Q: The target is a DUF5753 domain-containing protein from Streptomycetaceae: MTPMRRDAVYDHRAQQSALPVLVHYDDGGTAESLLVLTPDQVELYAIQFERLISQREQAQGNAA

The starting binder is a nanobody, numbered sequentially along its chain: EVQLLESGGGLVQAGDSLRLSCAASGRTFSIDATGWFRQAPGKEREFVAAIFYIGDITYYADSVKGRFTISRDNAKNTVYLQMNSLKPEDTAIYYCAAATLRNGIWNTRDDNYDYWGQGTQVTVSS

Computed backbone of the complex, before any changes:
């Protein structure tokens, strides 16, 4: 599964978020897909991504 | 329960346009994605286009990109497929399908759709 260059979106009606991804199958086929997330999952990953960004910045120094 | 009814099919000539409609009834607020599939005689059913409620995200098969447009009218619970520049190879029964998205991965393959219409015939003569 790989991210696609499309915006993630939120739907308050269903309280869901979706991230466009490309699914790769063993037969070489692909499927354009959505990774559907709950609000709690979105908050969890936001924290994890902020930590990853900080770790990279520390490794590179305080680069701009 | 969700029921889907396709309409708008018919016989046209190459180069013509048609607009298919997929009217939904029942528990329509549970529909998160609507797609169009088509099946020609002796061939496997193939994905044509899909539209998601979330973000109005759309997907198209490569064979129809630039010619077909999927859209939605939420007030009418209806999804449309505008088919322009029709070719004889577009001849098929066109099916509307709908899904409720669940936590996890969802894709455009037909094994992820929960509800299906009966189909409407589109015939494009040369």

A: All structures here, and all effects on binding, are computed rather than measured.

Q: What does R to K at position 109, in the binder's CDR3, do?

A: It is predicted to be tolerated, and the starting design remains the reference. Lysine rests against target Y25 as arginine does, although binder N107 loses its hydrogen bond to that tyrosine. Either long, positively charged side chain seems to suit the ring.

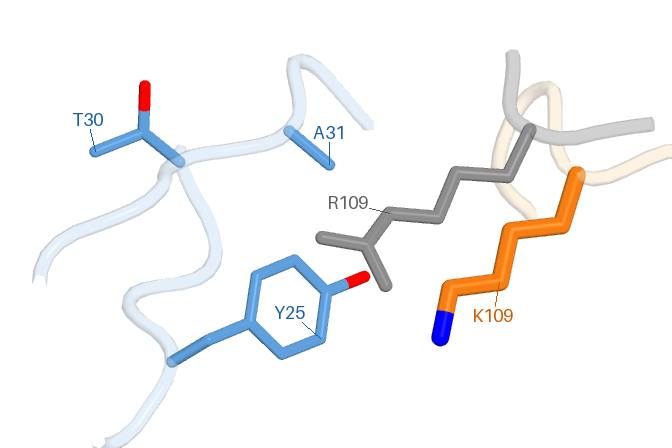
R to K at position 109, with the old side chain gray, the new one orange, and target Y25, T30 and A31 blue. Only one of the repeated predictions is pictured each time, with dashes for its possible hydrogen bonds; only those that persist from model to model count as bonds in the text.

Q: What about I to L at position 57, I to F at position 105 and R to K at position 109 together?

A: Predicted affinity is about the same, so none is kept. In CDR2, L57 makes fuller contact with target V9 and L34. In CDR3, F105 trades target M1 and L35 for V23 and S33, while K109 touches target Y25 and A31. Binder Y59 loses its hydrogen bond to the target S33 backbone, so gains and losses may cancel.

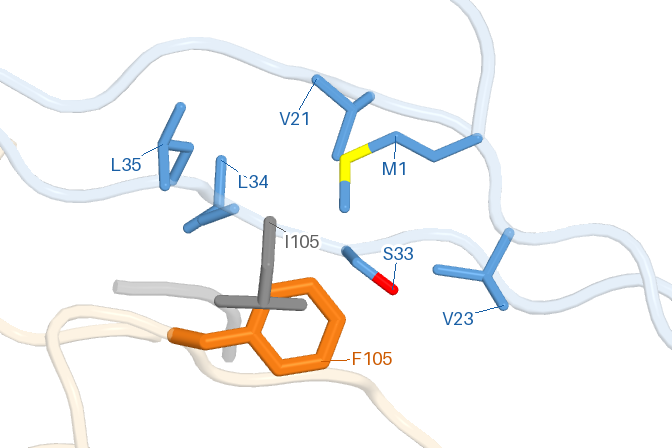
I to F at position 105, with target M1, V23, S33 and L35.

Q: And N to I at position 107?

A: This is predicted to weaken binding. Binder N107 hydrogen-bonds to target Y25 and lies against A31 and S33. The variant cannot be placed reliably on the target, but isoleucine's side chain cannot hydrogen-bond, which may explain the loss.

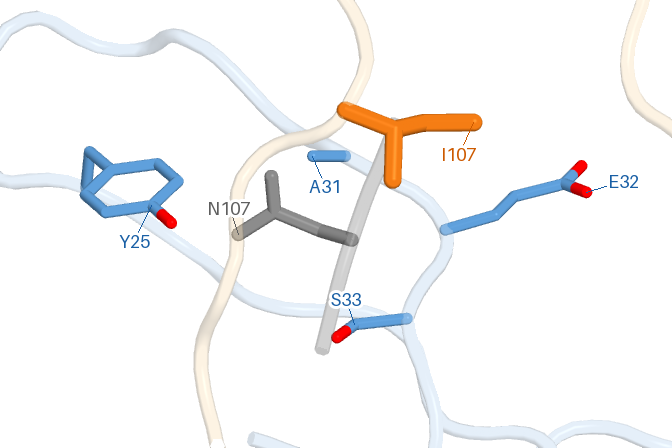
N to I at position 107, near target Y25, A31 and S33.

Q: How does N to T at position 103 fare?

A: The predicted effect is neutral, and the reference stands. In CDR3, N103 hydrogen-bonds to target Q41 and the V36 backbone, whereas threonine only grazes that area. Those bonds apparently add little, perhaps because water is an equally good partner.

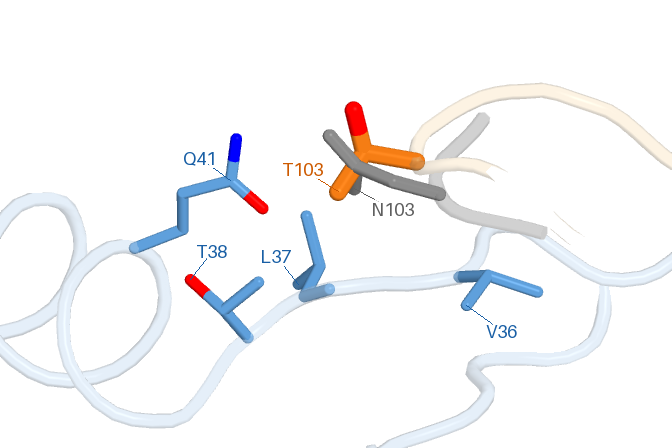
N to T at position 103, beside target V36, T38 and Q41.

Q: What happens with Y to W at position 53, in CDR2?

A: Predicted binding is essentially unchanged, so tyrosine stays. It has no steady target contact, while the larger tryptophan reaches target R13. An added contact need not bring added affinity.

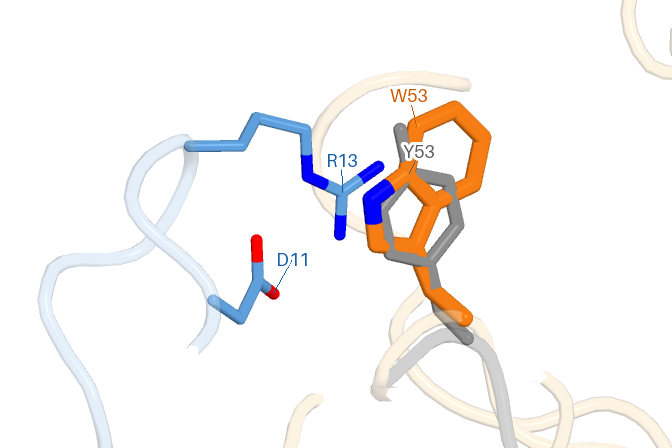
Y to W at position 53, with target D11 and R13.

Q: Suppose a variant combines T to F at position 58, L to I at position 101 and I to F at position 105?

A: The set is predicted to be tolerated without gain and is not adopted. In CDR2, T58 only brushes target R6, and F58 finds no lasting partner. In CDR3, I101 still touches target V36 but lacks leucine's backbone hydrogen bond to Q16. Binder F105 again shifts to target V23 and S33.

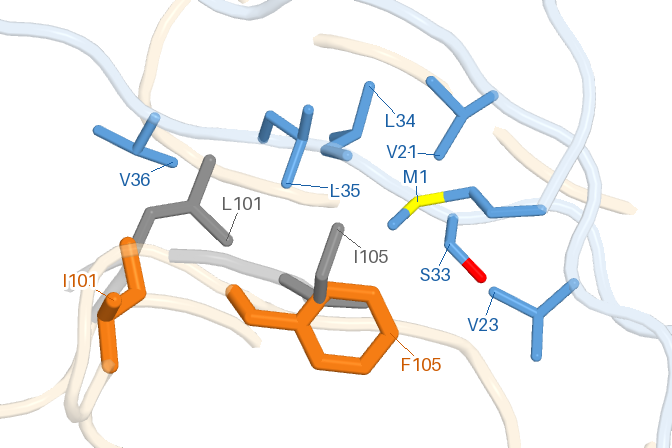
I to F at position 105 and L to I at position 101, with target V23, S33, L35 and V36.

Q: And A to G at position 33, with T to F at position 58 and I to F at position 105?

A: This variant is predicted to improve binding and becomes the reference. The backbone of binder F58 hydrogen-bonds to target R6, and F105 lies against target V23 and S33. Binder F52 gains target V36, while I54 moves from target V9, D11 and A18 toward A14 and Q16. Position 33, in CDR1, has no steady contact before or after. Glycine might let the loops settle differently, but no substitution can be credited alone.

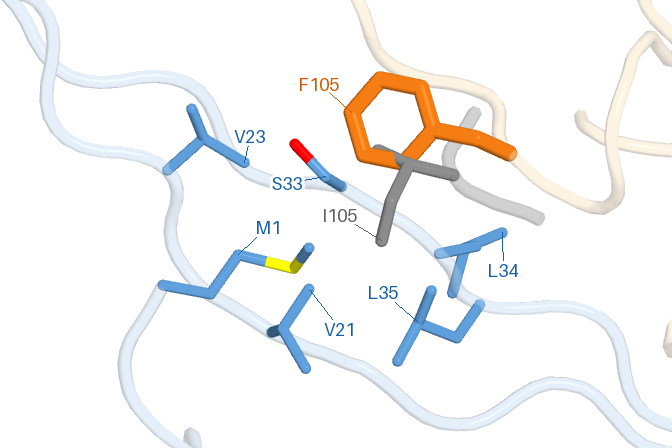
I to F at position 105, among target M1, V23, S33 and L35.

Q: What comes of F to L at position 58, N to G at position 107 and T to Y at position 108?

A: Predicted affinity is far lower, with no dependable model of the complex. Glycine removes the side chain that hydrogen-bonds to target Y25 and S33 in the reference, and tyrosine adds bulk where binder T108 skims target E32. Either could be responsible, as could the leucine near target R6.

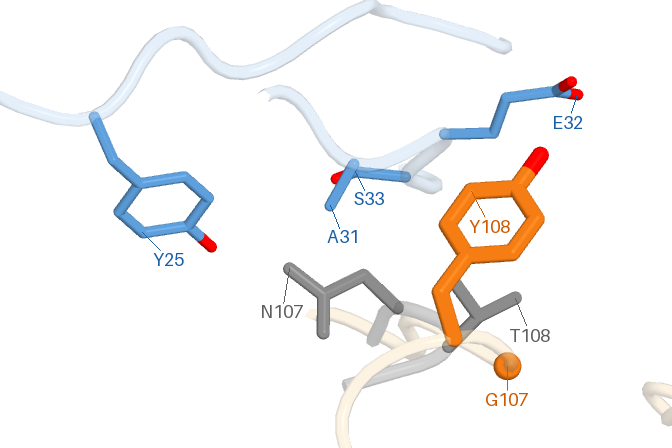
N to G at position 107 and T to Y at position 108, overlaid on the reference pose by target Y25, E32 and S33.

Q: How about F to L at position 52, I to T at position 57 and R to I at position 109?

A: They are predicted to impair binding severely, and the binder's placement becomes uncertain. In the reference, binder F52 and I57 cover target L34, F52 also meets V36, and R109 lies along target Y25 and A31. Reduced hydrophobic cover and the shorter side chain at 109 are both plausible causes.

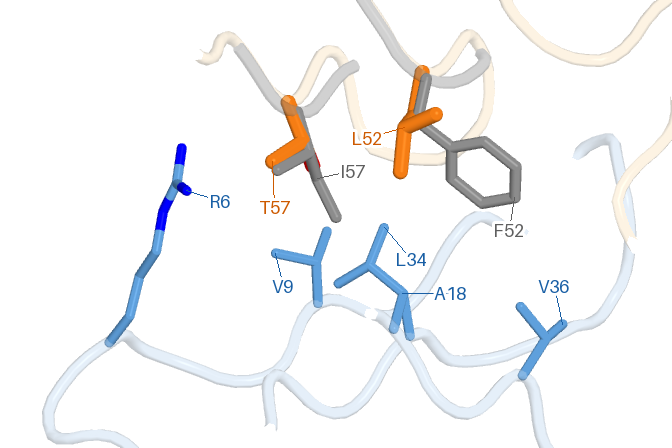
I to T at position 57 and F to L at position 52, overlaid on the reference pose by target V9, L34 and V36.

Q: What does R to F at position 109 do alone?

A: It is predicted to be highly damaging. No trustworthy pose shows what becomes of the contacts with target Y25 and A31. Since lysine was tolerated earlier, the site may favor a flexible, positive side chain over a rigid ring.

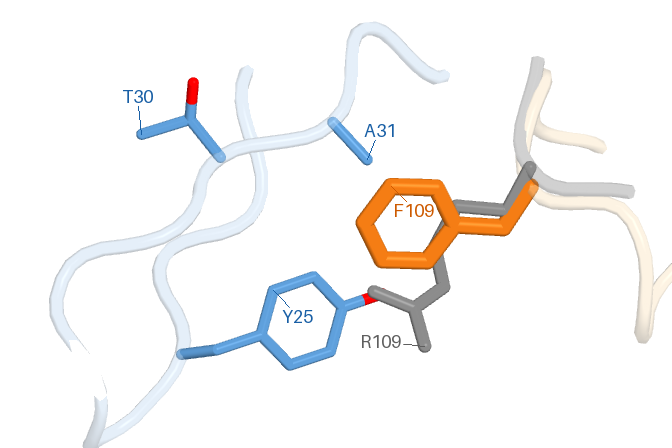
R to F at position 109, near target Y25, T30 and A31.

Q: And I to T at position 54?

A: The predicted effect is strongly negative. This CDR2 isoleucine nestles against target A14 and Q16. The variant has no reliable bound arrangement, but a smaller, more polar side chain would plausibly fill that space poorly.

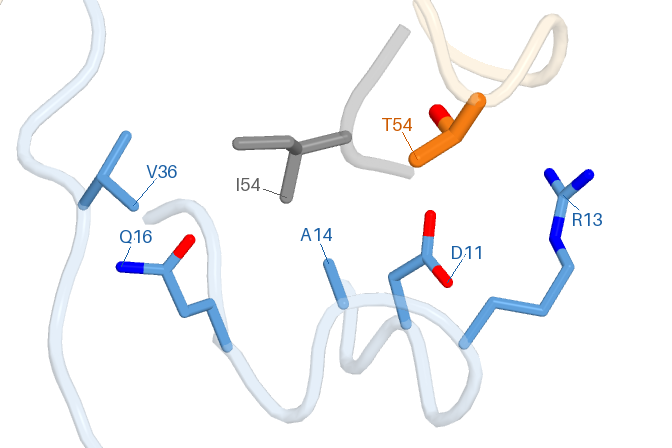
I to T at position 54, overlaid on the reference pose by target D11, A14 and Q16.

Q: What about N to D at position 107?

A: Predicted affinity is lower, and the new contacts are uncertain. Aspartate has asparagine's shape, but its side chain is negative and cannot donate a hydrogen bond. That may suit target Y25 and S33 less well, especially with target E32 nearby.

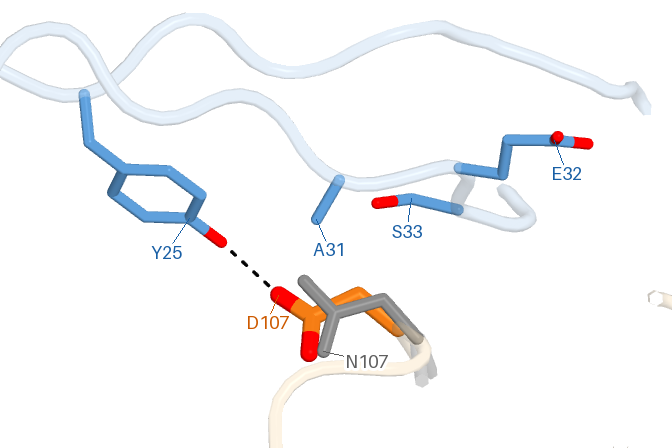
N to D at position 107, with target Y25, E32 and S33.

Q: How does W to F at position 106 turn out?

A: It is predicted to weaken binding. Binder W106 pairs backbone to backbone with target L34, in a strand, and also leans against that residue. The variant's position is unresolved; phenylalanine could make the same backbone bond, so the larger ring probably matters.

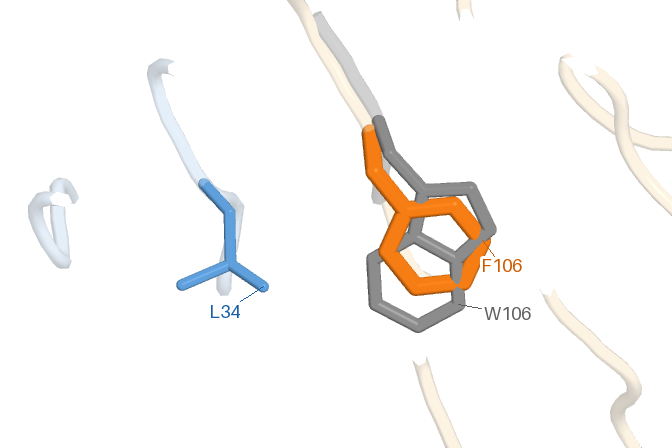
W to F at position 106, beside target L34.

Q: What follows from I to V at position 54, G to E at position 55 and F to Y at position 58?

A: Predicted affinity is much lower, and no convincing complex emerges. Valine trims the side chain touching target A14 and Q16. Glutamate brings negative charge to where binder G55 hydrogen-bonds through its backbone to target D11, inviting repulsion. Tyrosine adds a hydroxyl to the residue whose backbone engages target R6. Their effects cannot be separated.

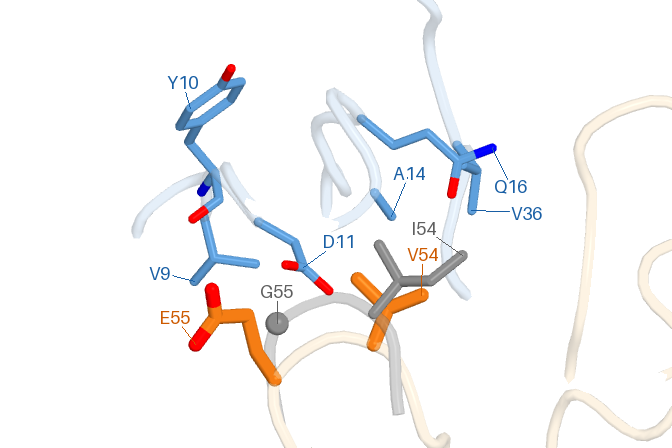
I to V at position 54 and G to E at position 55, with target D11, A14 and Q16.

Q: And Y to F at position 59, in CDR2?

A: This is predicted to strengthen binding and is carried into the reference. Without its hydroxyl, the ring keeps target E32 and L34 but leaves R6. Binder T108 gains hydrogen bonding to the target E32 backbone and I54 regains target D11, although N107 loses its bond to target S33 and R109 leaves target A31. Removing the hydroxyl may let CDR3 pair more closely with the target strand.

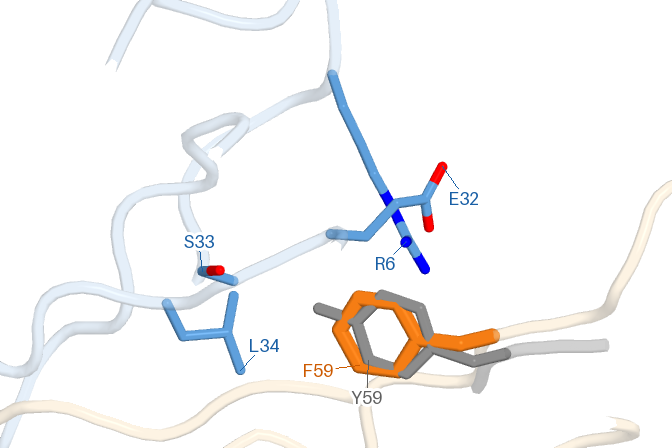
Y to F at position 59, among target R6, E32, S33 and L34.

Q: What does L to I at position 101 do by itself?

A: It is predicted to impair binding, so leucine stays. Both side chains touch target V36, and the contacts do not explain the difference.

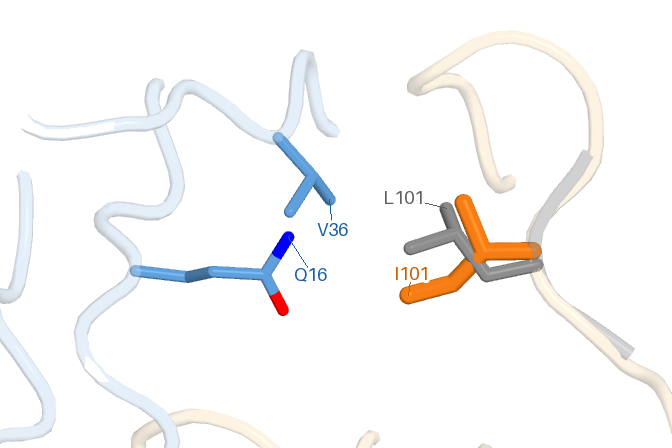
L to I at position 101, with target Q16 and V36.

Q: How about N to S at position 107?

A: The substitution is predicted to be advantageous, making this variant the reference. Asparagine hydrogen-bonds to target Y25 and rests against S33, whereas serine hydrogen-bonds directly to S33. Given the isoleucine and aspartate results, the site seems to prefer a compact, uncharged hydrogen-bonding group.

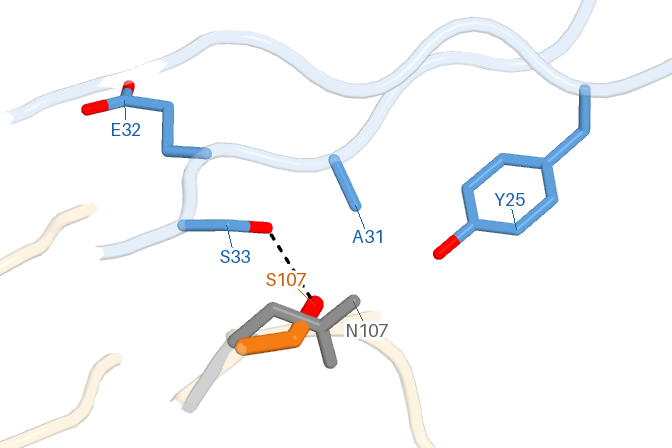
N to S at position 107, near target Y25, A31 and S33.

Q: What happens with R to P at position 109?

A: The predicted effect is negative and large. Proline touches target A31 instead of Y25, and a new contact between binder F59 and target R6 does not compensate. Losing the reach to Y25, or stiffening the loop, could be the cause.

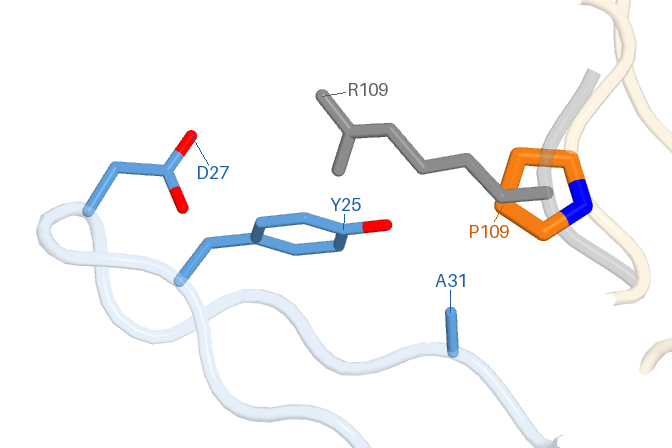
R to P at position 109, with target Y25, D27 and A31.

Q: And G to N at position 55, L to A at position 101 and G to N at position 104?

A: Together they are predicted to weaken binding, so the reference holds. Both asparagines preserve the glycines' backbone bonds. Binder N55 adds contact with target V9, and N104 adds hydrogen bonds to target Q41 and the V36 backbone. However, binder A101 and F52 lose target V36, and I54 shifts from target D11 and A14 toward A18. Lost packing may outweigh the polar gains, even though binder W106 now reaches V36.

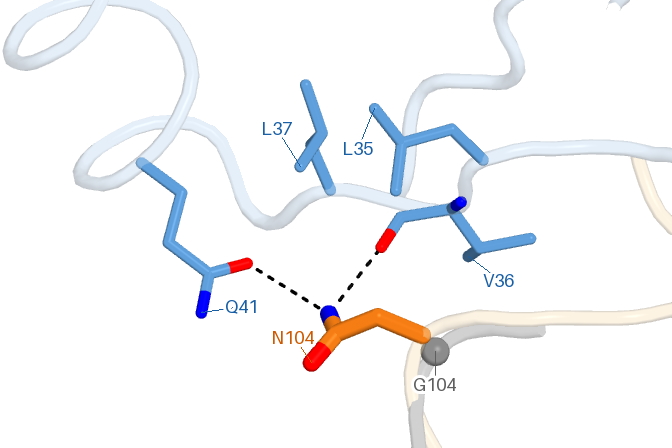
G to N at position 104, beside target L35, V36 and Q41.

Q: Which design is best overall?

A: It carries A to G at position 33, T to F at position 58, Y to F at position 59, I to F at position 105 and N to S at position 107. Its predicted affinity is far higher than the starting design's, and its interface is modelled with moderate confidence. The sequence is: EVQLLESGGGLVQAGDSLRLSCAASGRTFSIDGTGWFRQAPGKEREFVAAIFYIGDIFFYADSVKGRFTISRDNAKNTVYLQMNSLKPEDTAIYYCAAATLRNGFWSTRDDNYDYWGQGTQVTVSS

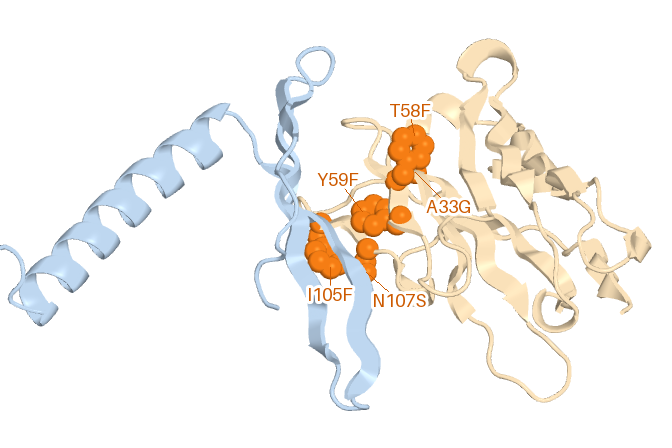
The final complex, with the target pale blue, the binder pale orange and side chains that differ from the start as orange spheres.

Q: What does this target want from a binder?

A: The predictions favor a CDR3 that pairs with the target strand, through backbone bonds from binder G104, W106 and T108 to target V36, L34 and E32. Hydrophobic side chains surround that pairing: binder F52, I57, F59, L101 and W106 cover target L34 or V36, and F105 meets target V23 and S33. In CDR2, I54 fits against target D11, A14 and Q16, while the backbones of binder G55 and F58 engage target D11 and R6.

Single substitutions in the binder point to isoleucine at 54, phenylalanine at 59, leucine at 101, tryptophan at 106, a small neutral hydrogen-bonding residue at 107 and a long positive one at 109. The predictions argue against threonine at 54, isoleucine at 101, a smaller ring at 106, isoleucine or aspartate at 107, and phenylalanine or proline at 109. More tentatively, they discourage giving up hydrophobic packing for extra hydrogen bonds.